# Mutating an antibody against holo-[acyl-carrier-protein] synthase

The target is holo-[acyl-carrier-protein] synthase from Gammaproteobacteria: MIGIGTDIVEIERVEAVWRRHQERFERRILTPDEVRICRARTQPWRYLAKRFAAKEAIAKSMGTGIGIALSWQDIELRAAPSGAPVVHLSPRGSALARKKGGSRVLLSLSDERAYAVAFAVLLA

The starting antibody Fv, with heavy (H:) and light (L:) chains each numbered sequentially: VH: QVQLVQSGAEVKKPGASVKVSCKAFGYLFFLYRMHWVRQAPGQGLEWVGWINPLLGTTRYAQKFQGRVTMTRDTSISTAYMELSRLRSDDTAVYYCARFPWDTLDARASWGQGTMVTVSS VL: DIQMTQSPSSVSASVGDRVTIACQASQYIDDVLNWYQQRPGKAPQLLIYKADTLGSGVPSRFSGSGSGTDFTLTINSLQPEDFATYYCQQETYEGVTFGGGTKLEIK

The two are predicted to dock like this:
């Protein structure tokens, strides 16, 4: 009972949107803790691009996509000591995963100058 | 306050293409999928597809795969649906719609509809 | 591919009556189901989202219930303006499906 999701985003597109909306964009996509991290970065839009791609991929792995069942705020990315991304789901995000027979989500992120890509797997 | 305003009615001949626009007001257009739904006269609602405005990714109903293209321009908060190789049974009102998203933004809105008539 | 079966296809009722409309999904959809009202000549409008939550500005005489595959829209104390067609709708990442509609006629 496992889902998979992938997404890719063009970083320049995220930058363009971020420059027009900044705080509104950040606060909609990122949790409060993620906003603090984002604002400490030299290029906040790159951090935001990776989080956007990641959260879309995670929601896709859960079969719903971002929507009424699972929002961006239900997903927080944290860092393991290794630097690897660790997915934290809100109570309702965790409940959704359990209803689908899953226990946790694994995530891999990568980026290049132009693109950010995310892969997510919902494990049993 | 969420409002979707569509382009005007179109009359087309079989084999032509039509492009309908949908301008969004009152929310962050790029964050929410935009859906297109059509309704033939006297018939029910039929989903055509959606576009994710930030990513540009799309999903089309199988019936329309190969004939529909959805695009957007985030700088003017506008979504577009183009349907090609029109036939008489494509005659319908075409709606753009934003569905409820989550508990933080459960607002929904439908455009006023665009009548597309395909006749010889 | 998830099919939504709506019943009845039409119903006649009097002002003040209680009307119940059913919607059944071909697969488990949890509570990810919306209800729309469409008055003649108008675009659909949201009534209920997430199976049981009223949309903004929707009168409390409307209610929704259900989860999994079986869902119900109930209209208590029917009013003249409730003459319309009602659609259920599911959404997944892969696609959206509407029920066939229920036309409500006021006697």
């Amino acid at each position: 009972m496992i889902g998979i999701g992938t997404d890719i985003v063009e970083i320049e597109r995220v930058e363009a949107v971020w420059r027009r909306h900044q705080e509104r964009f950040e606060r909609r996509i990122l949790t409060p803790d993620e906003v603090r991290i984002c604002r400490a970065r030299t290029q906040p839009w790159r951090y935001l691009a990776k989080r956007f791609a990641a959260k879309e991929a995670i929601a896709k792995s859960m079969g719903t996509g971002i929507g009424i069942a699972l929002s961006w705020q239900d997903i927080e990315l944290r860092a393991a000591p290794s630097g690897a991304p660790v997915v934290h789901l809100s109570p309702r995000g965790s409940a959704l995963a359990r209803k689908k027979g899953g226990s946790r989500v694994l995530l891999s992120l990568s980026d290049e100058r132009a693109y950010a890509v995310a892969f997510a797997v919902l494990l049993a | 306050q969420v409002q979707l305003v569509q382009s005007g009615a179109e009359v087309k001949k079989p084999g032509a293409s039509v492009k309908v626009s949908c301008k969004a007001f009152g929310y962050l257009f790029f964050l929410y999928r935009m859906h297109w739904v059509r309704q033939a006269p006297g018939q029910g609602l039929e989903w055509v597809g959606w576009i994710n405005p930030l990513l540009g990714t799309t999903r089309y109903a199988q019936k329309f795969q190969g004939r529909v293209t959805m695009t957007r321009d985030t700088s003017i908060s506008t979504a577009y649906m183009e349907l090609s190789r029109l036939r008489s049974d494509d005659t319908a009102v075409y709606y753009c719609a934003r569905f409820p998203w989550d508990t933080l933004d459960a607002r929904a809105s439908w455009g006023q509809g665009t009548m597309v008539t395909v006749s010889s | 591919d998830i099919q939504m079966t709506q019943s009845p296809s039409s119903v006649s009722a009097s002002v003040g009556d209680r009307v119940t409309i059913a919607c059944q999904a071909s697969q488990y959809i949890d509570d990810v189901l919306n209800w729309y009202q469409q008055r003649p000549g108008k675009a659909p409008q949201l009534l209920i989202y997430k199976a049981d939550t009223l949309g903004s500005g929707v009168p409390s005489r409307f209610s929704g219930s259900g989860s999994g595959t079986d869902f119900t829209l109930t209209i208590n104390s029917l009013q003249p303006e409730d003459f319309a067609t009602y659609y259920c709708q599911q959404e997944t990442y892969e696609g959206v499906t509407f029920g066939g509609g229920t036309k409500l006629e006021i006697k």

All structures and binding outcomes here come from computation, not from measurement.

## H:L28D, H:L54A and H:D105E

Q: Do these mutations improve affinity for the target?

A: No, predicted affinity drops sharply. In the starting design, our first reference, H:Leu28 rests against target His21 and Arg24, H:Leu54 against target Arg13, Val14 and Phe52, and H:Asp105 grazes target Arg28. The mutant has no reliable pose. Removing two leucines plausibly costs hydrophobic packing, though no single mutation can be blamed.

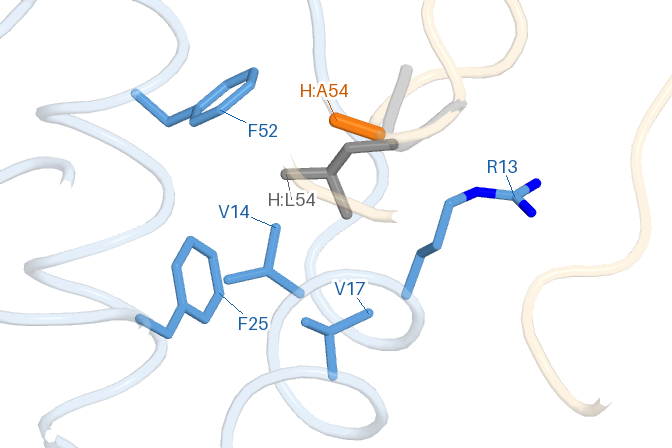
H:L54A on the reference pose, with the old side chain gray, the new one orange, and target Arg13, Val14, Val17, Phe25 and Phe52 blue. The close-ups each come from a single predicted structure, whose polar contacts are dashed; the text goes by what most predictions agree on, which may be fewer bonds.

## H:F30Q

Q: Would H:F30Q bind any differently from the reference?

A: Yes, it is predicted to bind more strongly. In CDR-H1, H:Phe30 lies against target Val17, His21 and Phe25, whereas glutamine keeps only Val17. Elsewhere, L:Tyr49 gains target Ile68, while H:Leu54 and H:Leu55 lose target Val14 and Glu56, respectively. These contacts don't readily explain the gain. This mutant becomes the reference.

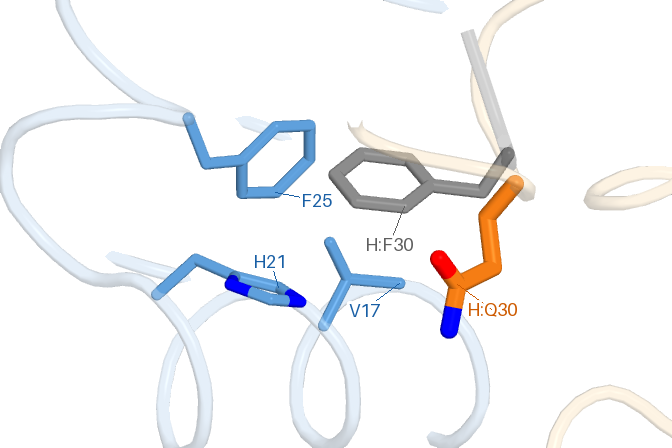
H:F30Q beside target Val17, His21 and Phe25.

## H:N52F and H:L104P

Q: Does this pair damage the interface?

A: Yes, modelled binding suffers badly. H:Asn52 skims target Glu56 in the reference, and H:Leu104 leans on target Gln73. The mutant cannot be placed with confidence. A bulky ring may crowd CDR-H2, or proline may distort the backbone of CDR-H3.

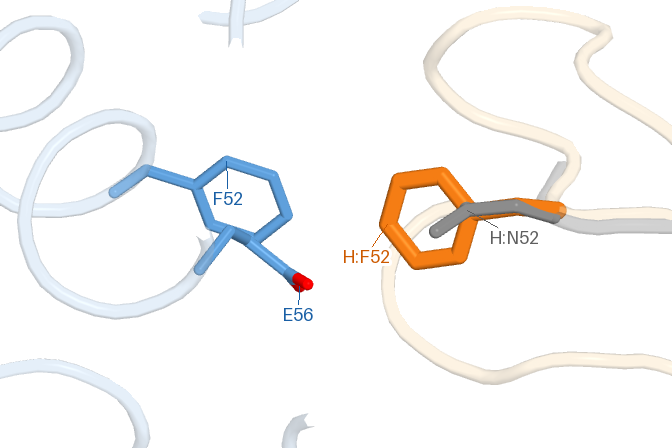
H:N52F on the reference pose, near target Phe52 and Glu56.

## L:V32A

Q: If L:V32A were made, would it lose grip on the target?

A: Yes, its grip is expected to loosen greatly. L:Val32, in CDR-L1, sits against Ile68 in a target loop. No dependable pose emerges for the mutant, but alanine is probably too short to preserve that hydrophobic contact.

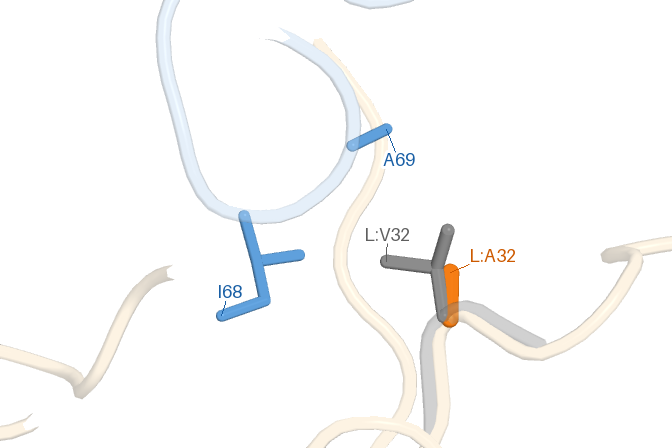
L:V32A on the reference pose, near target Ile68 and Ala69.

## H:Y27N and L:Y49H

Q: What's the binding outcome of replacing these tyrosines?

A: A large predicted reduction. H:Tyr27 only brushes target Arg24, while the framework residue L:Tyr49 meets target Ile68. Histidine may cover isoleucine less well, or asparagine may unsettle CDR-H1. With two mutations and an uncertain pose, the cause stays open.

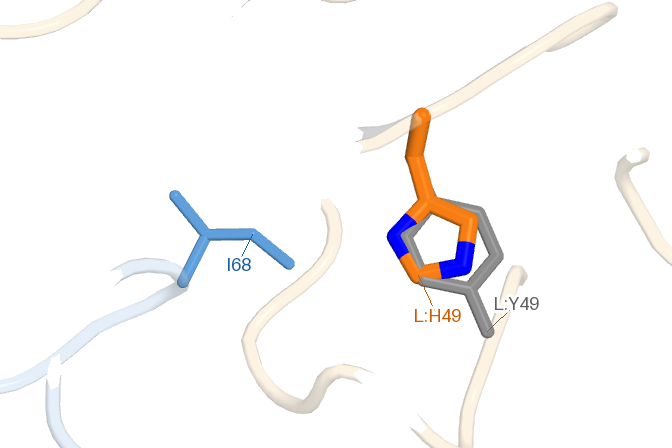
L:Y49H on the reference pose, near target Ile68.

## H:L55H and L:K50H

Q: Do two histidines improve affinity?

A: No, computed affinity falls steeply. H:Leu55 contacts target Val9 and Phe52, and L:Lys50 lies along target Ile68, close to the similarly charged Arg92. The mutant yields no trustworthy pose. Any relief of repulsion may be outweighed by poorer packing at either site.

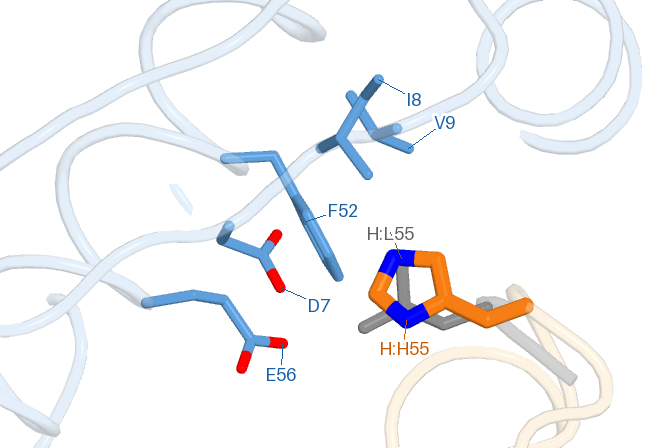
H:L55H among target Asp7, Ile8, Val9, Phe52 and Glu56.

## H:L54W and H:L55Y

Q: Would two aromatic residues in CDR-H2 change binding?

A: Yes, predicted binding is stronger. H:Leu54 reaches only target Arg13 and Phe52, while tryptophan adds Val14, Val17 and Phe25, a hydrophobic patch that should suit its broad ring. H:Tyr55 trades leucine's packing on target Val9 and Phe52 for a hydrogen bond to Asp7.

Elsewhere, the H:Gly26 backbone gains a hydrogen bond to target Arg24. H:Trp101 swaps its backbone bond with target Ile68 for packing, and L:Tyr49 lets go of that residue. Both mutations pass into the new reference and share the credit.

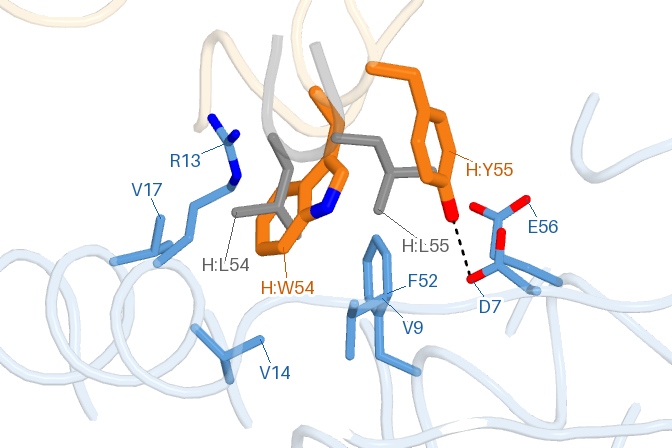
H:L54W and H:L55Y with target Asp7, Val9, Arg13, Val14, Val17 and Phe52.

## H:L104E

Q: Does H:L104E harm the interface?

A: Yes, binding is predicted to suffer severely. H:Leu104 rests on target Arg28 and Gln73. Glutamate forms a salt bridge with target Arg28 and hydrogen bonds with Trp72, but H:Asp102 loses its hydrogen bond to target Ser71, and L:Glu91 loses target Ile68. Stripping water from another carboxylate in an already acidic loop may cost more than the new bonds repay.

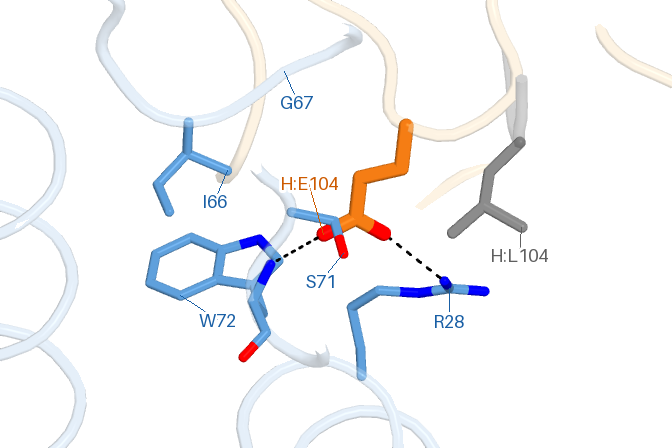
H:L104E, with the reference laid onto the mutant pose, near target Arg28, Ser71 and Trp72.

## L:Y93T

Q: Would the L:Y93T mutant lose grip?

A: Yes, its modelled grip loosens. Both tyrosine and threonine at this CDR-L3 position touch target Thr64, so the contacts offer no clear explanation. The smaller side chain may simply cover less of the target loop.

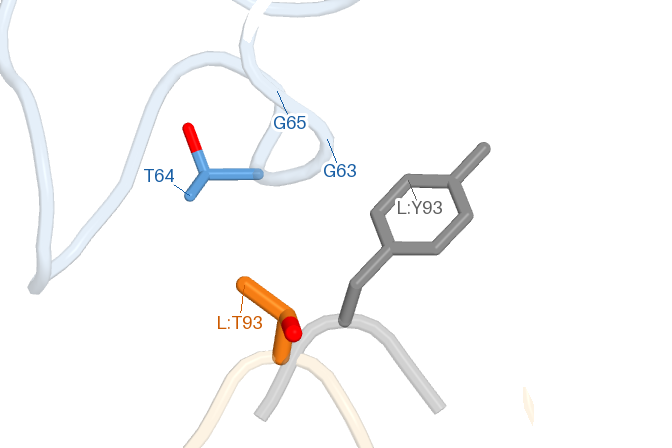
L:Y93T beside target Gly63, Thr64 and Gly65.

## H:T103P

Q: What does H:T103P do to binding?

A: It reduces predicted binding. H:Thr103 has no consistent target contact, and proline scarcely reaches target Arg92. However, H:Trp101 and L:Glu91 both lose their packing against target Ile68, suggesting that proline reshapes CDR-H3 at its neighbours' expense.

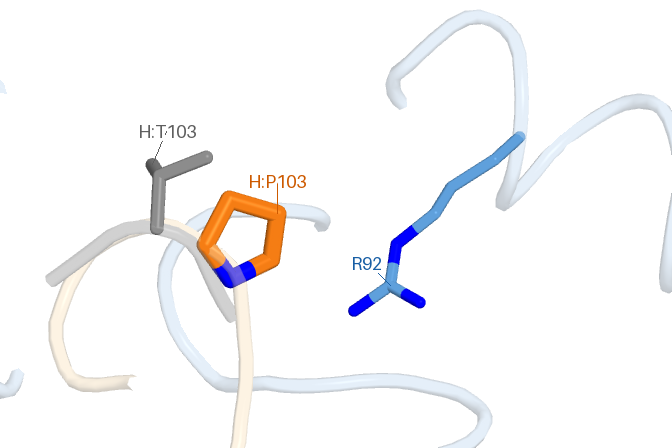
H:T103P near target Arg92.

## H:L31Y and H:P100M

Q: Does this combination raise affinity?

A: No, predicted affinity is far lower. H:Leu31 nestles among target Phe25, Arg28, Ile29 and Phe52, while H:Pro100 just grazes target Ile68. The mutant's placement is unresolved. Tyrosine may overfill leucine's niche, or losing proline may make CDR-H3 too flexible.

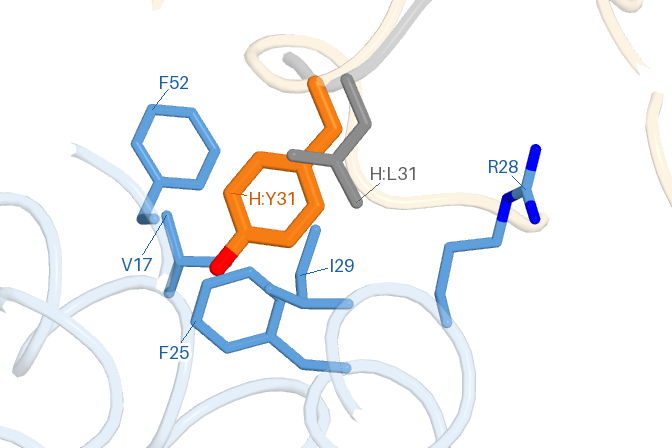
H:L31Y on the reference pose, among target Phe25, Arg28, Ile29 and Phe52.

## H:L28T and H:Q30M

Q: Would this CDR-H1 mutant bind differently from the reference?

A: Yes, much more weakly, by prediction. H:Leu28 presses on target His21 and Phe25, whereas threonine makes only glancing contacts. Position H:30 goes from brushing target Val17 to packing against Arg13, and H:Gly26 loses its bond to target Arg24. Threonine may be too small and polar for this helical surface, though methionine could also contribute.

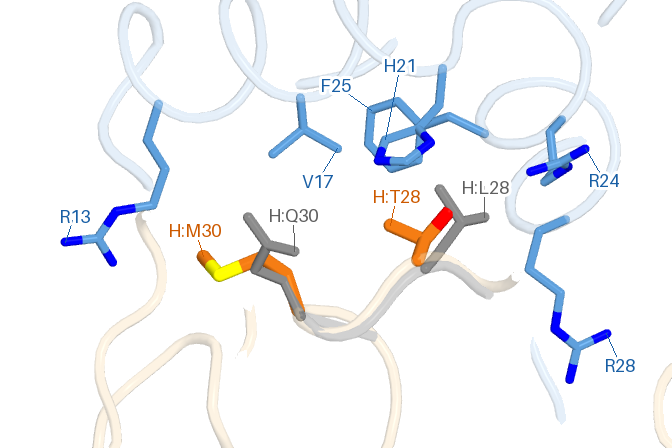
H:L28T and H:Q30M with target Arg13, Val17, His21, Arg24 and Phe25.

## H:Q30Y and H:D102Y

Q: Do two new tyrosines damage the interface?

A: Yes, computed binding suffers heavily. Where glutamine hardly met target Val17, H:Tyr30 packs against it and His21 and hydrogen-bonds to Arg20. H:Tyr102 reaches target Ile68 and Arg92, but gives up aspartate's salt bridge to Arg28 and hydrogen bond to Ser71. Losing those polar links is a plausible cause, although the pair doesn't isolate it.

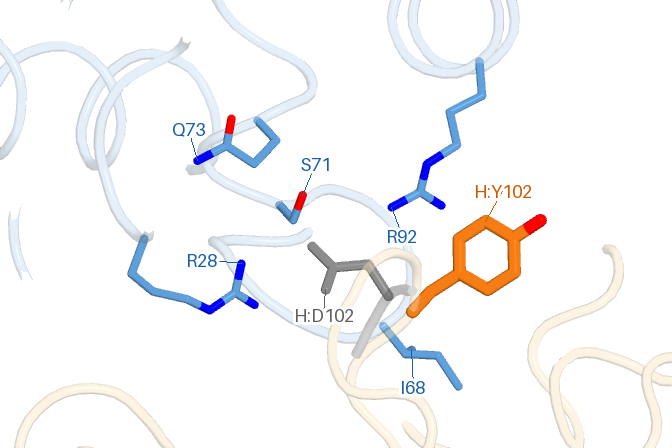
H:D102Y among target Arg28, Ile68, Ser71, Gln73 and Arg92.

## H:W54L

Q: If H:Trp54 went back to leucine, would the antibody lose grip?

A: Yes, its predicted grip loosens dramatically. Tryptophan spans target Arg13, Val14, Val17, Phe25 and Phe52, and without it no convincing pose appears. Leucine served earlier beside H:Leu55, but alongside H:Tyr55 the larger side chain seems necessary.

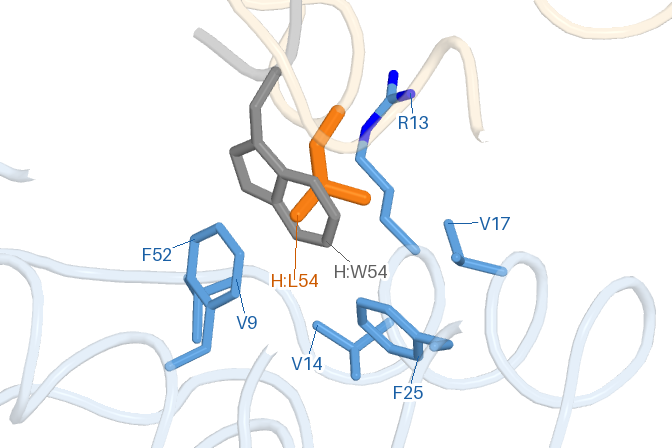
H:W54L with target Arg13, Val14, Val17, Phe25 and Phe52.

## H:Y32F, H:W54F and L:E94Q

Q: What's the binding outcome of this trio?

A: A large computed reduction. Lacking tyrosine's hydroxyl, H:Phe32 loses the hydrogen bond to target Arg28 and meets Trp72 instead. H:Phe54 retains most of tryptophan's partners but exchanges target Phe25 for Val9. Neither residue at L:94 engages the target steadily. Hydrogen bonds from H:Gly26, H:Arg33 and H:Asp102 also vanish, so a weakened polar network may be responsible.

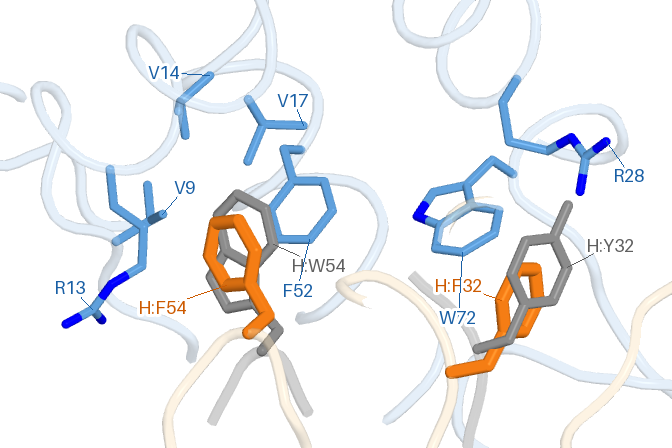
H:W54F and H:Y32F with target Val9, Arg13, Arg28, Phe52 and Trp72.

## L:V32A and L:Y93I

Q: Does this light-chain pair improve affinity?

A: No, modelled affinity drops. L:Ile93 keeps tyrosine's contact with target Thr64, but L:Ala32 loses valine's hold on target Ile68. H:Trp101 also slips off that residue, and H:Gly26 and H:Arg33 lose hydrogen bonds. Alanine again looks too short, though the effect of L:Y93I cannot be separated.

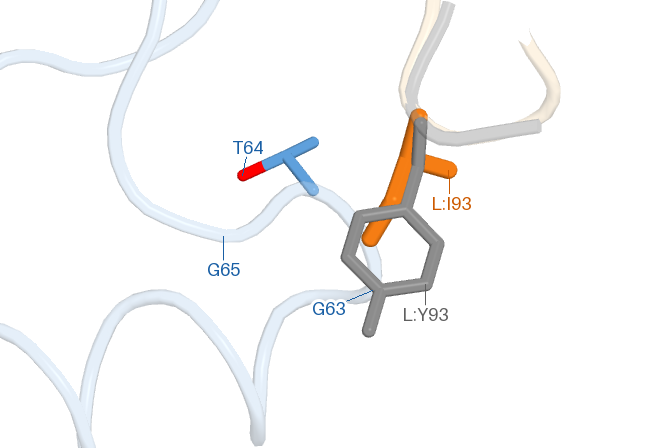
L:Y93I beside target Gly63, Thr64 and Gly65.

## H:L28I, L:T92F and L:E94Q

Q: Would these mutations leave the antibody binding any differently?

A: Yes, it is expected to bind more strongly. H:Ile28 keeps leucine's contacts with target His21 and Phe25 and adds Arg24. Two previously unengaged CDR-L3 positions join in: L:Phe92 lies against the hydrophobic target residues Ala69 and Leu96, and L:Gln94 hydrogen-bonds to the backbone of target Thr64.

L:Asp31 gains a salt bridge to target Arg92 as L:Asp30 loses one to target Lys99, and H:Arg72 no longer sits near the like charge of target Arg13. The wider footprint may explain the gain, but no mutation earns sole credit. All three are kept.

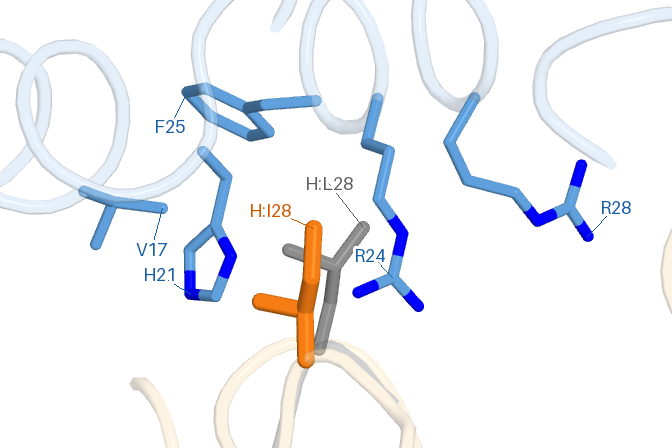
H:L28I with target Val17, His21, Arg24, Phe25 and Arg28.

## The final design

The last mutant is the best overall, with predicted binding far better than the starting design's. It carries H:L28I, H:F30Q, H:L54W, H:L55Y, L:T92F and L:E94Q.

Its sequence: VH: QVQLVQSGAEVKKPGASVKVSCKAFGYIFQLYRMHWVRQAPGQGLEWVGWINPWYGTTRYAQKFQGRVTMTRDTSISTAYMELSRLRSDDTAVYYCARFPWDTLDARASWGQGTMVTVSS VL: DIQMTQSPSSVSASVGDRVTIACQASQYIDDVLNWYQQRPGKAPQLLIYKADTLGSGVPSRFSGSGSGTDFTLTINSLQPEDFATYYCQQEFYQGVTFGGGTKLEIK

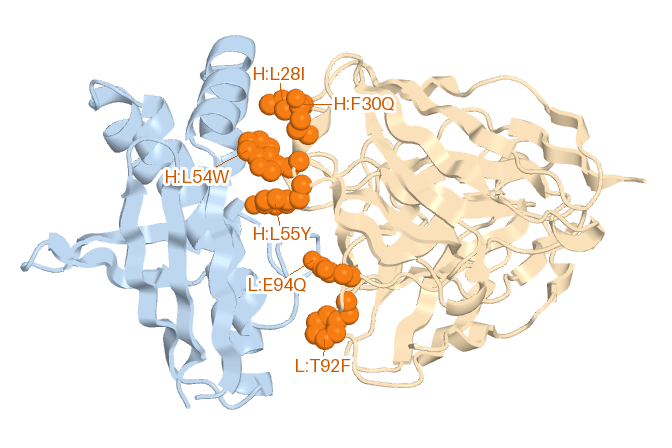
The final complex, with the target pale blue, the binder pale orange, and side chains that differ from the start as orange spheres.

## What this target wants from a binder

Against the target helices bearing Val14, Val17, Phe25 and Phe52, the predictions favor tryptophan at H:54 and branched hydrophobic residues at H:28 and H:31. Nearby, they prefer glutamine to phenylalanine at H:30. At the target loop around Ile68, they favor designs with nonpolar cover from H:Trp101, L:Val32 and L:Phe92.

The favored design also surrounds target Arg28 with H:Tyr32, H:Asp102 and H:Asp105. Further hydrogen bonds join H:Tyr55 to target Asp7, and H:Arg33 and L:Gln94 to the target backbone.

The predictions argue against shrinking H:Trp54, L:Val32 or L:Tyr93, placing proline at H:103, or adding an acid at H:104. Less directly, they discourage small polar residues at H:28 and removing the partners of target Arg28. Extra contacts alone are a poor guide, especially when they come at the cost of existing ones.